The target was an acylphosphatase from Gammaproteobacteria: MSDLHQDASGQVCVLCHVAGHVQGVFFRASTREQAKNLGLTGHARNLPDGRVEVLACGPAEAVDALRAWLSRGPANARVTGVACEPMAYRPLTGFVTG

The starting design was a 92-residue minibinder: SIDFTKLFEKFLKIMAKELGLEDKKKAIKQARKPFKNLLKSIKKMSEKEKLSELKEFARDIYDDMYDQFVGNDEKKKKRILKKIMKKVFGEN

Folding the sequences together gives this model.
Amino acid sequence: MSDLHQDASGQVCVLCHVAGHVQGVFFRASTREQAKNLGLTGHARNLPDGRVEVLACGPAEAVDALRAWLSRGPANARVTGVACEPMAYRPLTGFVTG
Amino acid sequence: SIDFTKLFEKFLKIMAKELGLEDKKKAIKQARKPFKNLLKSIKKMSEKEKLSELKEFARDIYDDMYDQFVGNDEKKKKRILKKIMKKVFGEN
């Protein structure tokens, strides 16, 4: 999708919800390291229903790479679903866990 | 120079003791794979920057273990973390 994304803002945010056996397997820490390697900002949070919430903001290509990684997760996770929705870009500092 | 692997293993041992999780060694050892990823991501950083990144990573690991096995008392969670970080990294 190179040509369409090159003439628009390259900065996007997505809010993803990751389902499965994804808490207690260091999913948030692993997501933060992936996001930092990709130059993304945002957060990873454990939700009370057992999902992990991931907000990722940055270049569209890097966001897509993180989304693909979320489908696999760290080695001890078992991801059963990733639901992402686009959000308006927000300039954030860093990638945090919570 | 700092042996970051030795330092992280010290963190895991002290964290397990402070949280009363000595019987959860299998779960705690699962942090080693993400730690290997951390080492790759910080490879080109200065030693000071690597130490800062290790401290942040350690806090992430602590949060997971506390939330999974200990509870939801945020005041206690923060108090214990400060104690662990002092013991491992020498922070005042």

The site centred on a target helix running from F27 to N37, along with the loop before it, which carries G24 and F26, and the nearby A75, N76 and T97. The binder met this surface with its second and third helices, gathering largely nonpolar side chains around target F26 and presenting acidic ones to target R28, R32 and K36. Nothing here was measured experimentally; all structures and binding effects are computational predictions.

## Step 1: A31E

Binder A31, in helix 2, rested against target F26, and the substitution replaced its methyl group with a longer, charged side chain. The predicted verdict on A31E was an impaired binder. The variant could not be placed on the target with confidence. Glutamate was probably too large or too polar to sit beside the aromatic ring. The starting design remained the current lead.

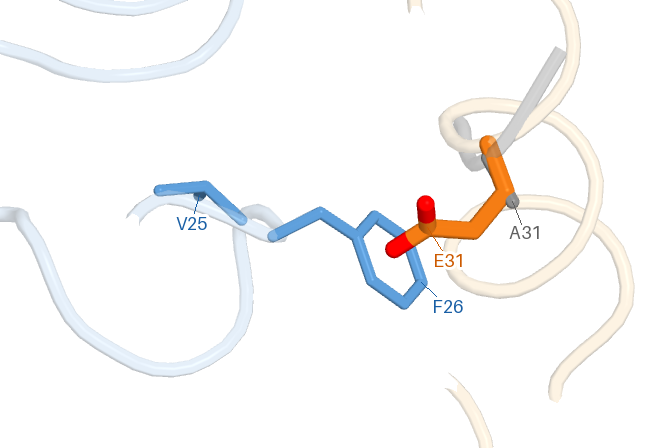
A31E is laid onto the earlier design's pose near target V25 and F26, with the old side chain gray, the new one orange and target residues blue. Here and below, any dashes link polar atoms that lie close in one sampled model; only those that persist from model to model count as bonds in the text.

## Step 2: N37L

Binder N37, in helix 2, had no consistent contact with the target. There was reason to expect stronger binding from N37L. The leucine lay against target E33 and Q34 and made a backbone hydrogen bond with the target's own N37. It plausibly helped by covering the nonpolar stems of those polar side chains. Elsewhere, binder Q30 and S41 gained hydrogen bonds to target N76 and K36, and binder P34 met target S30, while binder D60 left target A29 and binder D67 lost its salt bridge to target R28. N37L was carried forward.

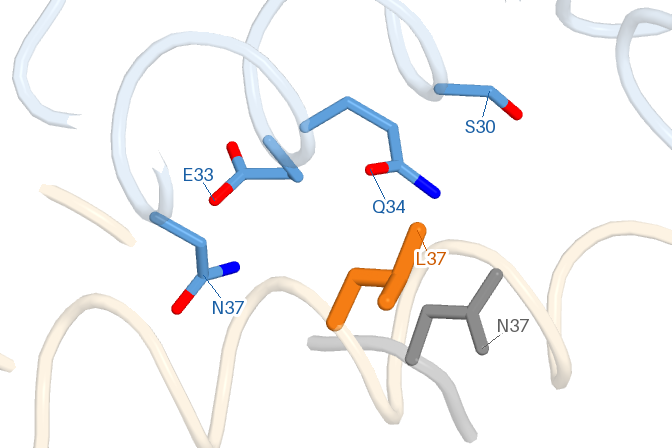
N37L is shown with target S30, E33, Q34 and N37.

## Step 3: F57V

Binder F57, in helix 3, leaned on target A29. The model estimated that F57V diminished binding. No reliable bound arrangement emerged. A small target residue like alanine leaves room for a large partner, and valine was probably too short to fill it. F57 stayed.

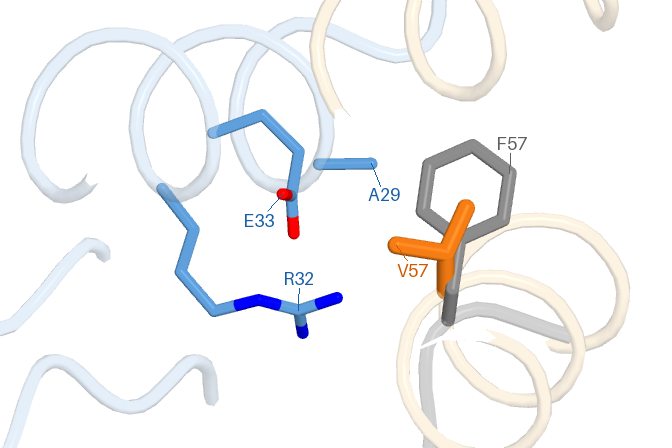
F57V is shown with target A29, R32 and E33.

## Step 4: L38R

Binder L38, in helix 2, lay against target E33. Predicted affinity after L38R stood far below that of the current lead, and the variant's position on the target was uncertain. Arginine might seem a natural partner for glutamate, but target R32 and K36 were also nearby. Repulsion from them, or the cost of burying a charge, may have outweighed any attraction. The substitution was dropped.

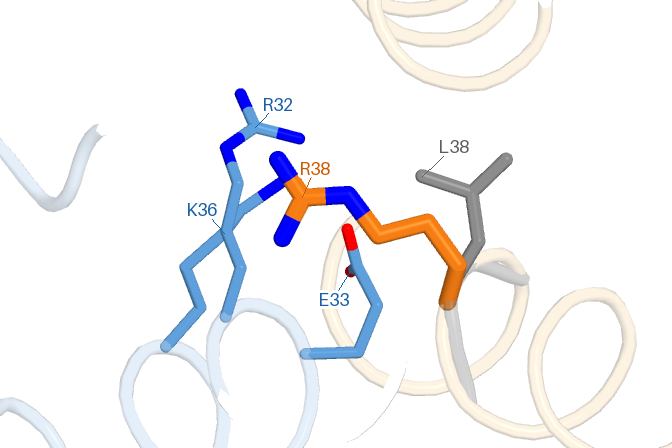
L38R is laid onto the earlier design's pose beside target R32, E33 and K36.

## Step 5: Q68A

Binder Q68, in helix 3, touched target G24. The Q68A variant was computed to be a roughly equivalent binder. Alanine only grazed G24, while binder D67 regained its salt bridge to target R28 and binder S41 lost contact with target K36. Either the glutamine contributed little or these shifts offset its loss. The current lead was unchanged.

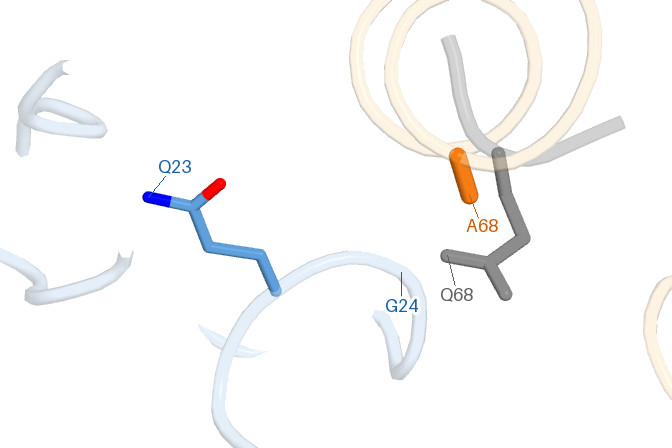
Q68A is shown with target Q23 and G24.

## Step 6: M65Y

Binder M65, in helix 3, was among the side chains surrounding target F26. M65Y was expected to make binding much weaker. The model found no dependable placement for this variant. Methionine can bend to fit around a ring, whereas the rigid, bulkier tyrosine may have crowded the space F26 needed. M65 was retained.

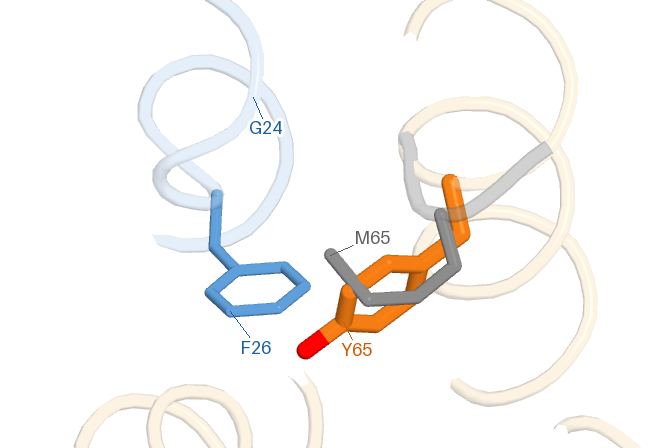
M65Y is shown with target G24 and F26.

## Step 7: E56M

Binder E56, in helix 3, formed a salt bridge with target R32. By the model's estimate, E56M left binding about the same. Methionine lay along R32, so nonpolar contact may have stood in for the charge pair. Binder K33 and D67 picked up contacts with target A75 and R28, while binder S41 lost its hold on target K36. The substitution was not kept.

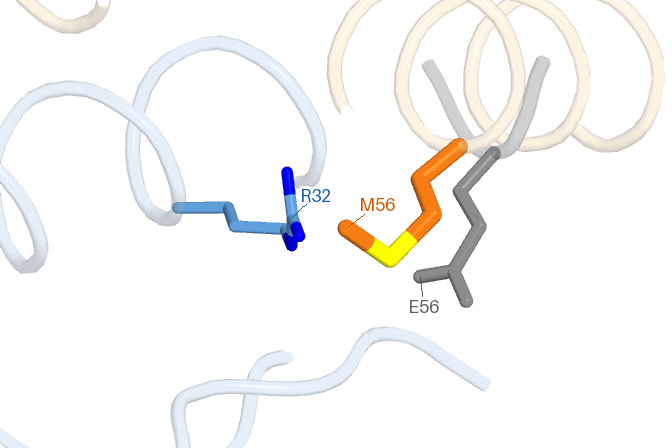
E56M is shown with target R32.

## Step 8: S41N

Binder S41, in helix 2, hydrogen-bonded to target E33 and K36 and rested against the latter. With S41N, predicted affinity rose far above that of the current lead. Asparagine hydrogen-bonded to both the backbone and the side chain of target E33 and nestled against target K36 and N37. Binder L37 also settled against target N37, and binder D60 returned to target A29. The longer amide probably helped by reaching the backbone, a firmer anchor than a mobile lysine tip. S41N joined N37L in the current lead.

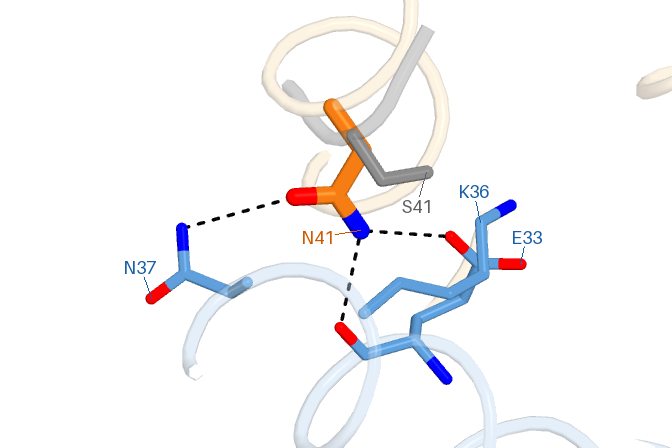
S41N is shown with target E33, K36 and N37.

## Step 9: D67N

Binder D67, in helix 3, only brushed target R28 at this stage. The computed verdict on D67N was an improved binder. The asparagine made no lasting target contact, but binder D63 formed a salt bridge with R28. Binder Q30 lost its hydrogen bond to target N76, and binder D60 its contact with target A29. The benefit was probably indirect: removing one charge from a crowded acidic patch may have let D63 pair with the arginine. D67N was carried forward.

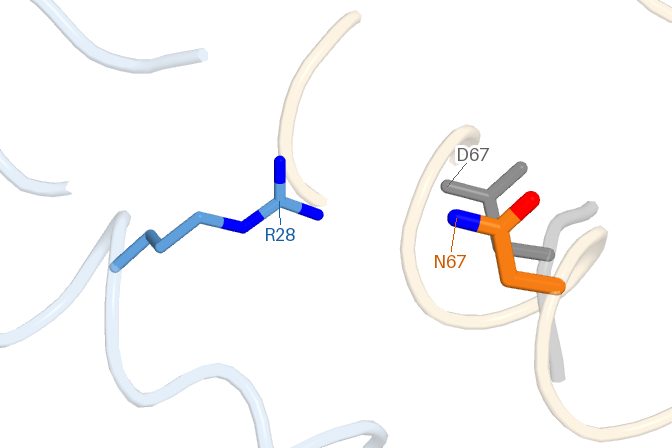
D67N is shown with target R28.

## Step 10: D63R

Binder D63, in helix 3, now held that salt bridge with target R28. There was reason to expect weaker binding from D63R. The new arginine scarcely reached R28. Reversing the charge removed an attraction and probably added repulsion, which fitted the idea that this pairing mattered. D63 stayed.

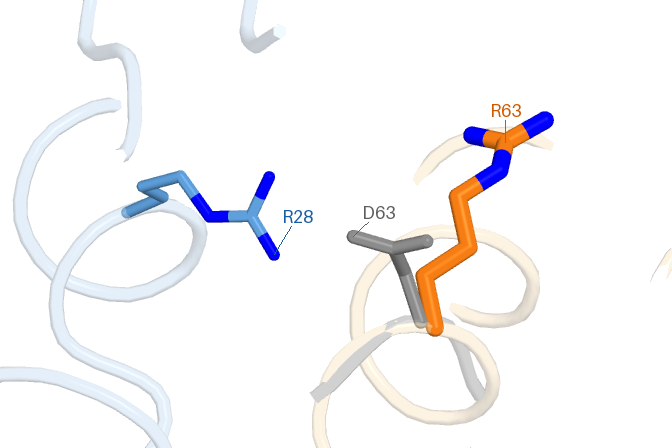
D63R is shown with target R28.

## Step 11: D60L

Binder D60, in helix 3, touched target T97 and hydrogen-bonded to it. The model estimated that D60L made little difference to binding. Leucine gave up the hydrogen bond but sat against both T97 and target A29, apparently an even trade of polar for nonpolar contact. The current lead kept D60.

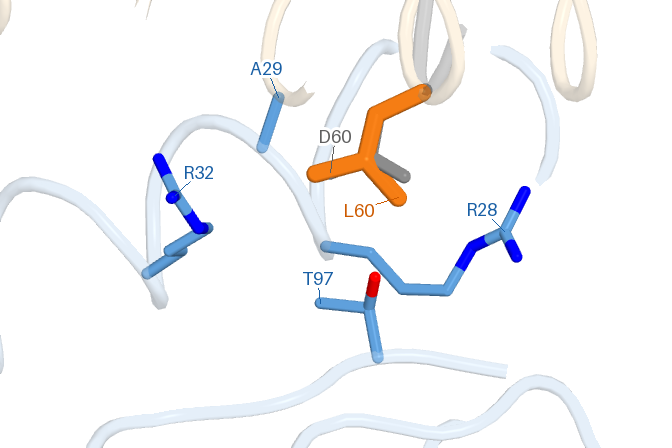
D60L is shown with target R28, A29, R32 and T97.

## Step 12: L38F

Binder L38, still against target E33, was this time exchanged for an aromatic residue. Predicted affinity after L38F stood about level with that of the current lead. Phenylalanine preserved the E33 contact, although binder F57 lost touch with target A29. Taken with L38R, this suggested that nonpolar character mattered more here than exact shape. Leucine was retained.

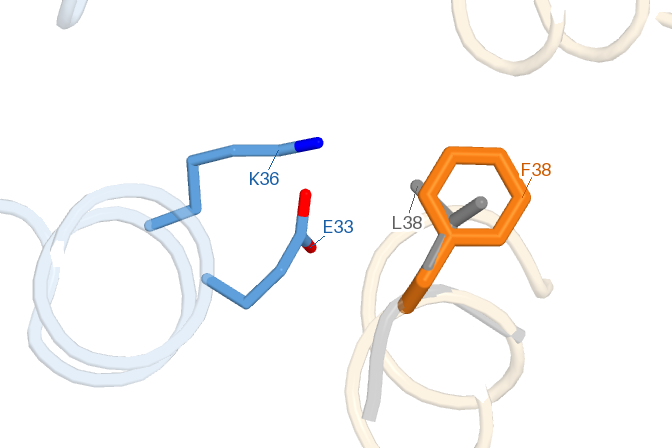
L38F is shown with target E33 and K36.

## Step 13: P34R

Binder P34, in helix 2, sat against target S30. The P34R variant was predicted to be a severely impaired binder. Its bound position could not be established with confidence. The two helices came close here, and a long, charged side chain probably did not fit between them. The substitution was dropped.

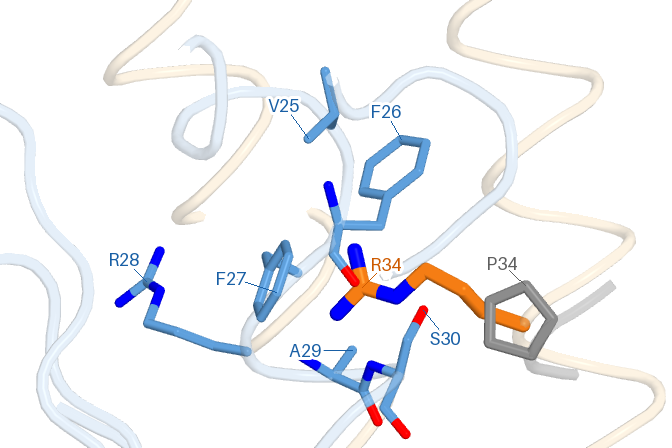
P34R is laid onto the earlier design's pose beside target residues V25 through S30.

## Step 14: D64P

Binder D64, in helix 3, touched target G24 and F26, hydrogen-bonded to the F26 backbone and formed a salt bridge with target R28. D64P was expected to weaken binding greatly. Proline kept only a nonpolar contact with F26, although binder Q30 regained its hydrogen bond to target N76. The lost polar contacts were a likely cause, but proline can also distort a helix, and this step could not separate the two effects. D64 stayed.

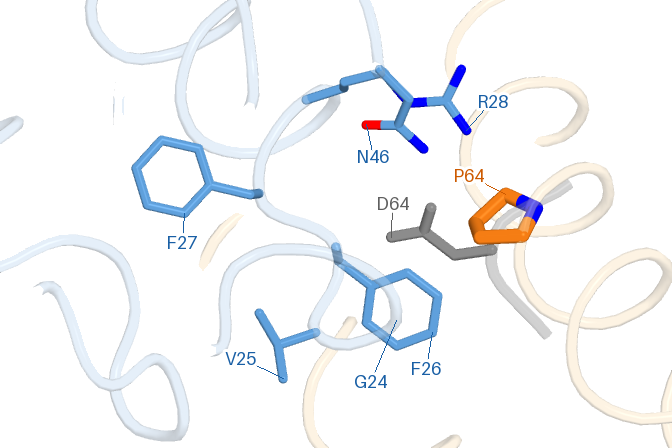
D64P is shown with target residues G24 through R28 and N46.

## Step 15: K33R

Binder K33, in helix 2, had touched target A75 in the starting design but had no stable partner in the current lead. In the model's estimate, K33R left binding essentially unchanged. Arginine reached A75, but this peripheral contact seemed to add little. The substitution was not kept.

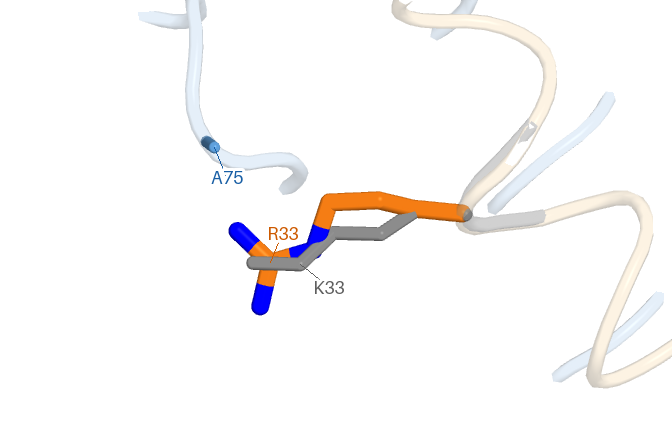
K33R is shown with target A75.

## Step 16: P34G

Binder P34, resting on target S30, was replaced by glycine, which has no side chain. Predicted affinity after P34G fell far below that of the current lead. Glycine lost the S30 contact and made only a glancing one with target E33. Since both a larger and a smaller residue fared poorly, proline's compact ring, or the shape it imposed on helix 2, probably suited this spot. P34 was retained.

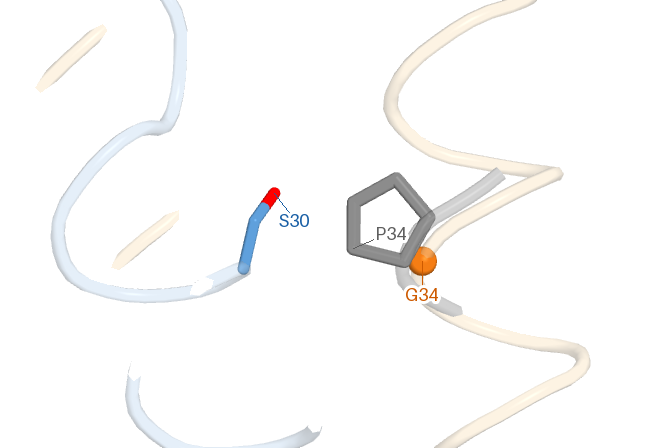
P34G is shown with target S30.

## The final design and what the target wants

The best design overall came from step 9. It carried N37L, S41N and D67N and was predicted to bind far better than the starting design.

Its sequence was: SIDFTKLFEKFLKIMAKELGLEDKKKAIKQARKPFKLLLKNIKKMSEKEKLSELKEFARDIYDDMYNQFVGNDEKKKKRILKKIMKKVFGEN

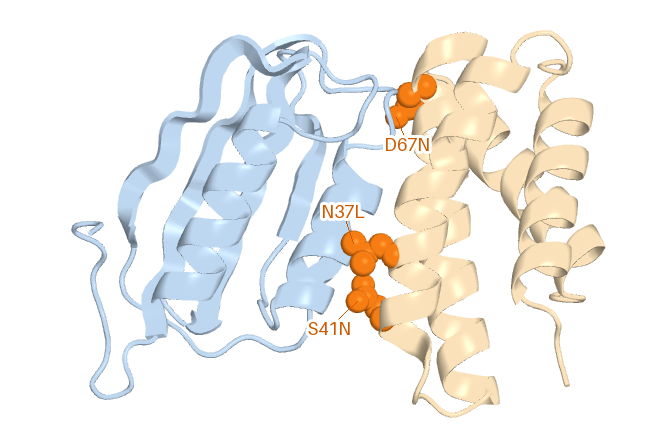
The whole final complex is shown with the target pale blue, the binder pale orange and the side chains that differ from the start as orange spheres.

Around target F26, the predictions favored a close-fitting, largely nonpolar cradle, formed by binder Q30, A31, I61 and M65, with a small residue at 31 and a flexible one at 65. Beside it, they favored aspartate at binder 64 to hold the F26 backbone and target R28, another acid at 63 for the same arginine, and a neutral amide at 67.

Along the target helix, they favored proline at binder 34 against target S30, a large hydrophobic residue at binder 57 over target A29, and nonpolar side chains at binder 37 and 38 around target E33. Asparagine at binder 41, bonding to the backbone and side chain of that glutamate, gave the largest predicted gain. Binder positions 33, 56, 60 and 68 tolerated the one substitution tried at each.

The predictions argued against adding charge at binder 31 or 38, reversing it at 63, shrinking 57, placing a bulky ring at 65, putting proline at 64, or trading the proline at 34 for something much larger or smaller.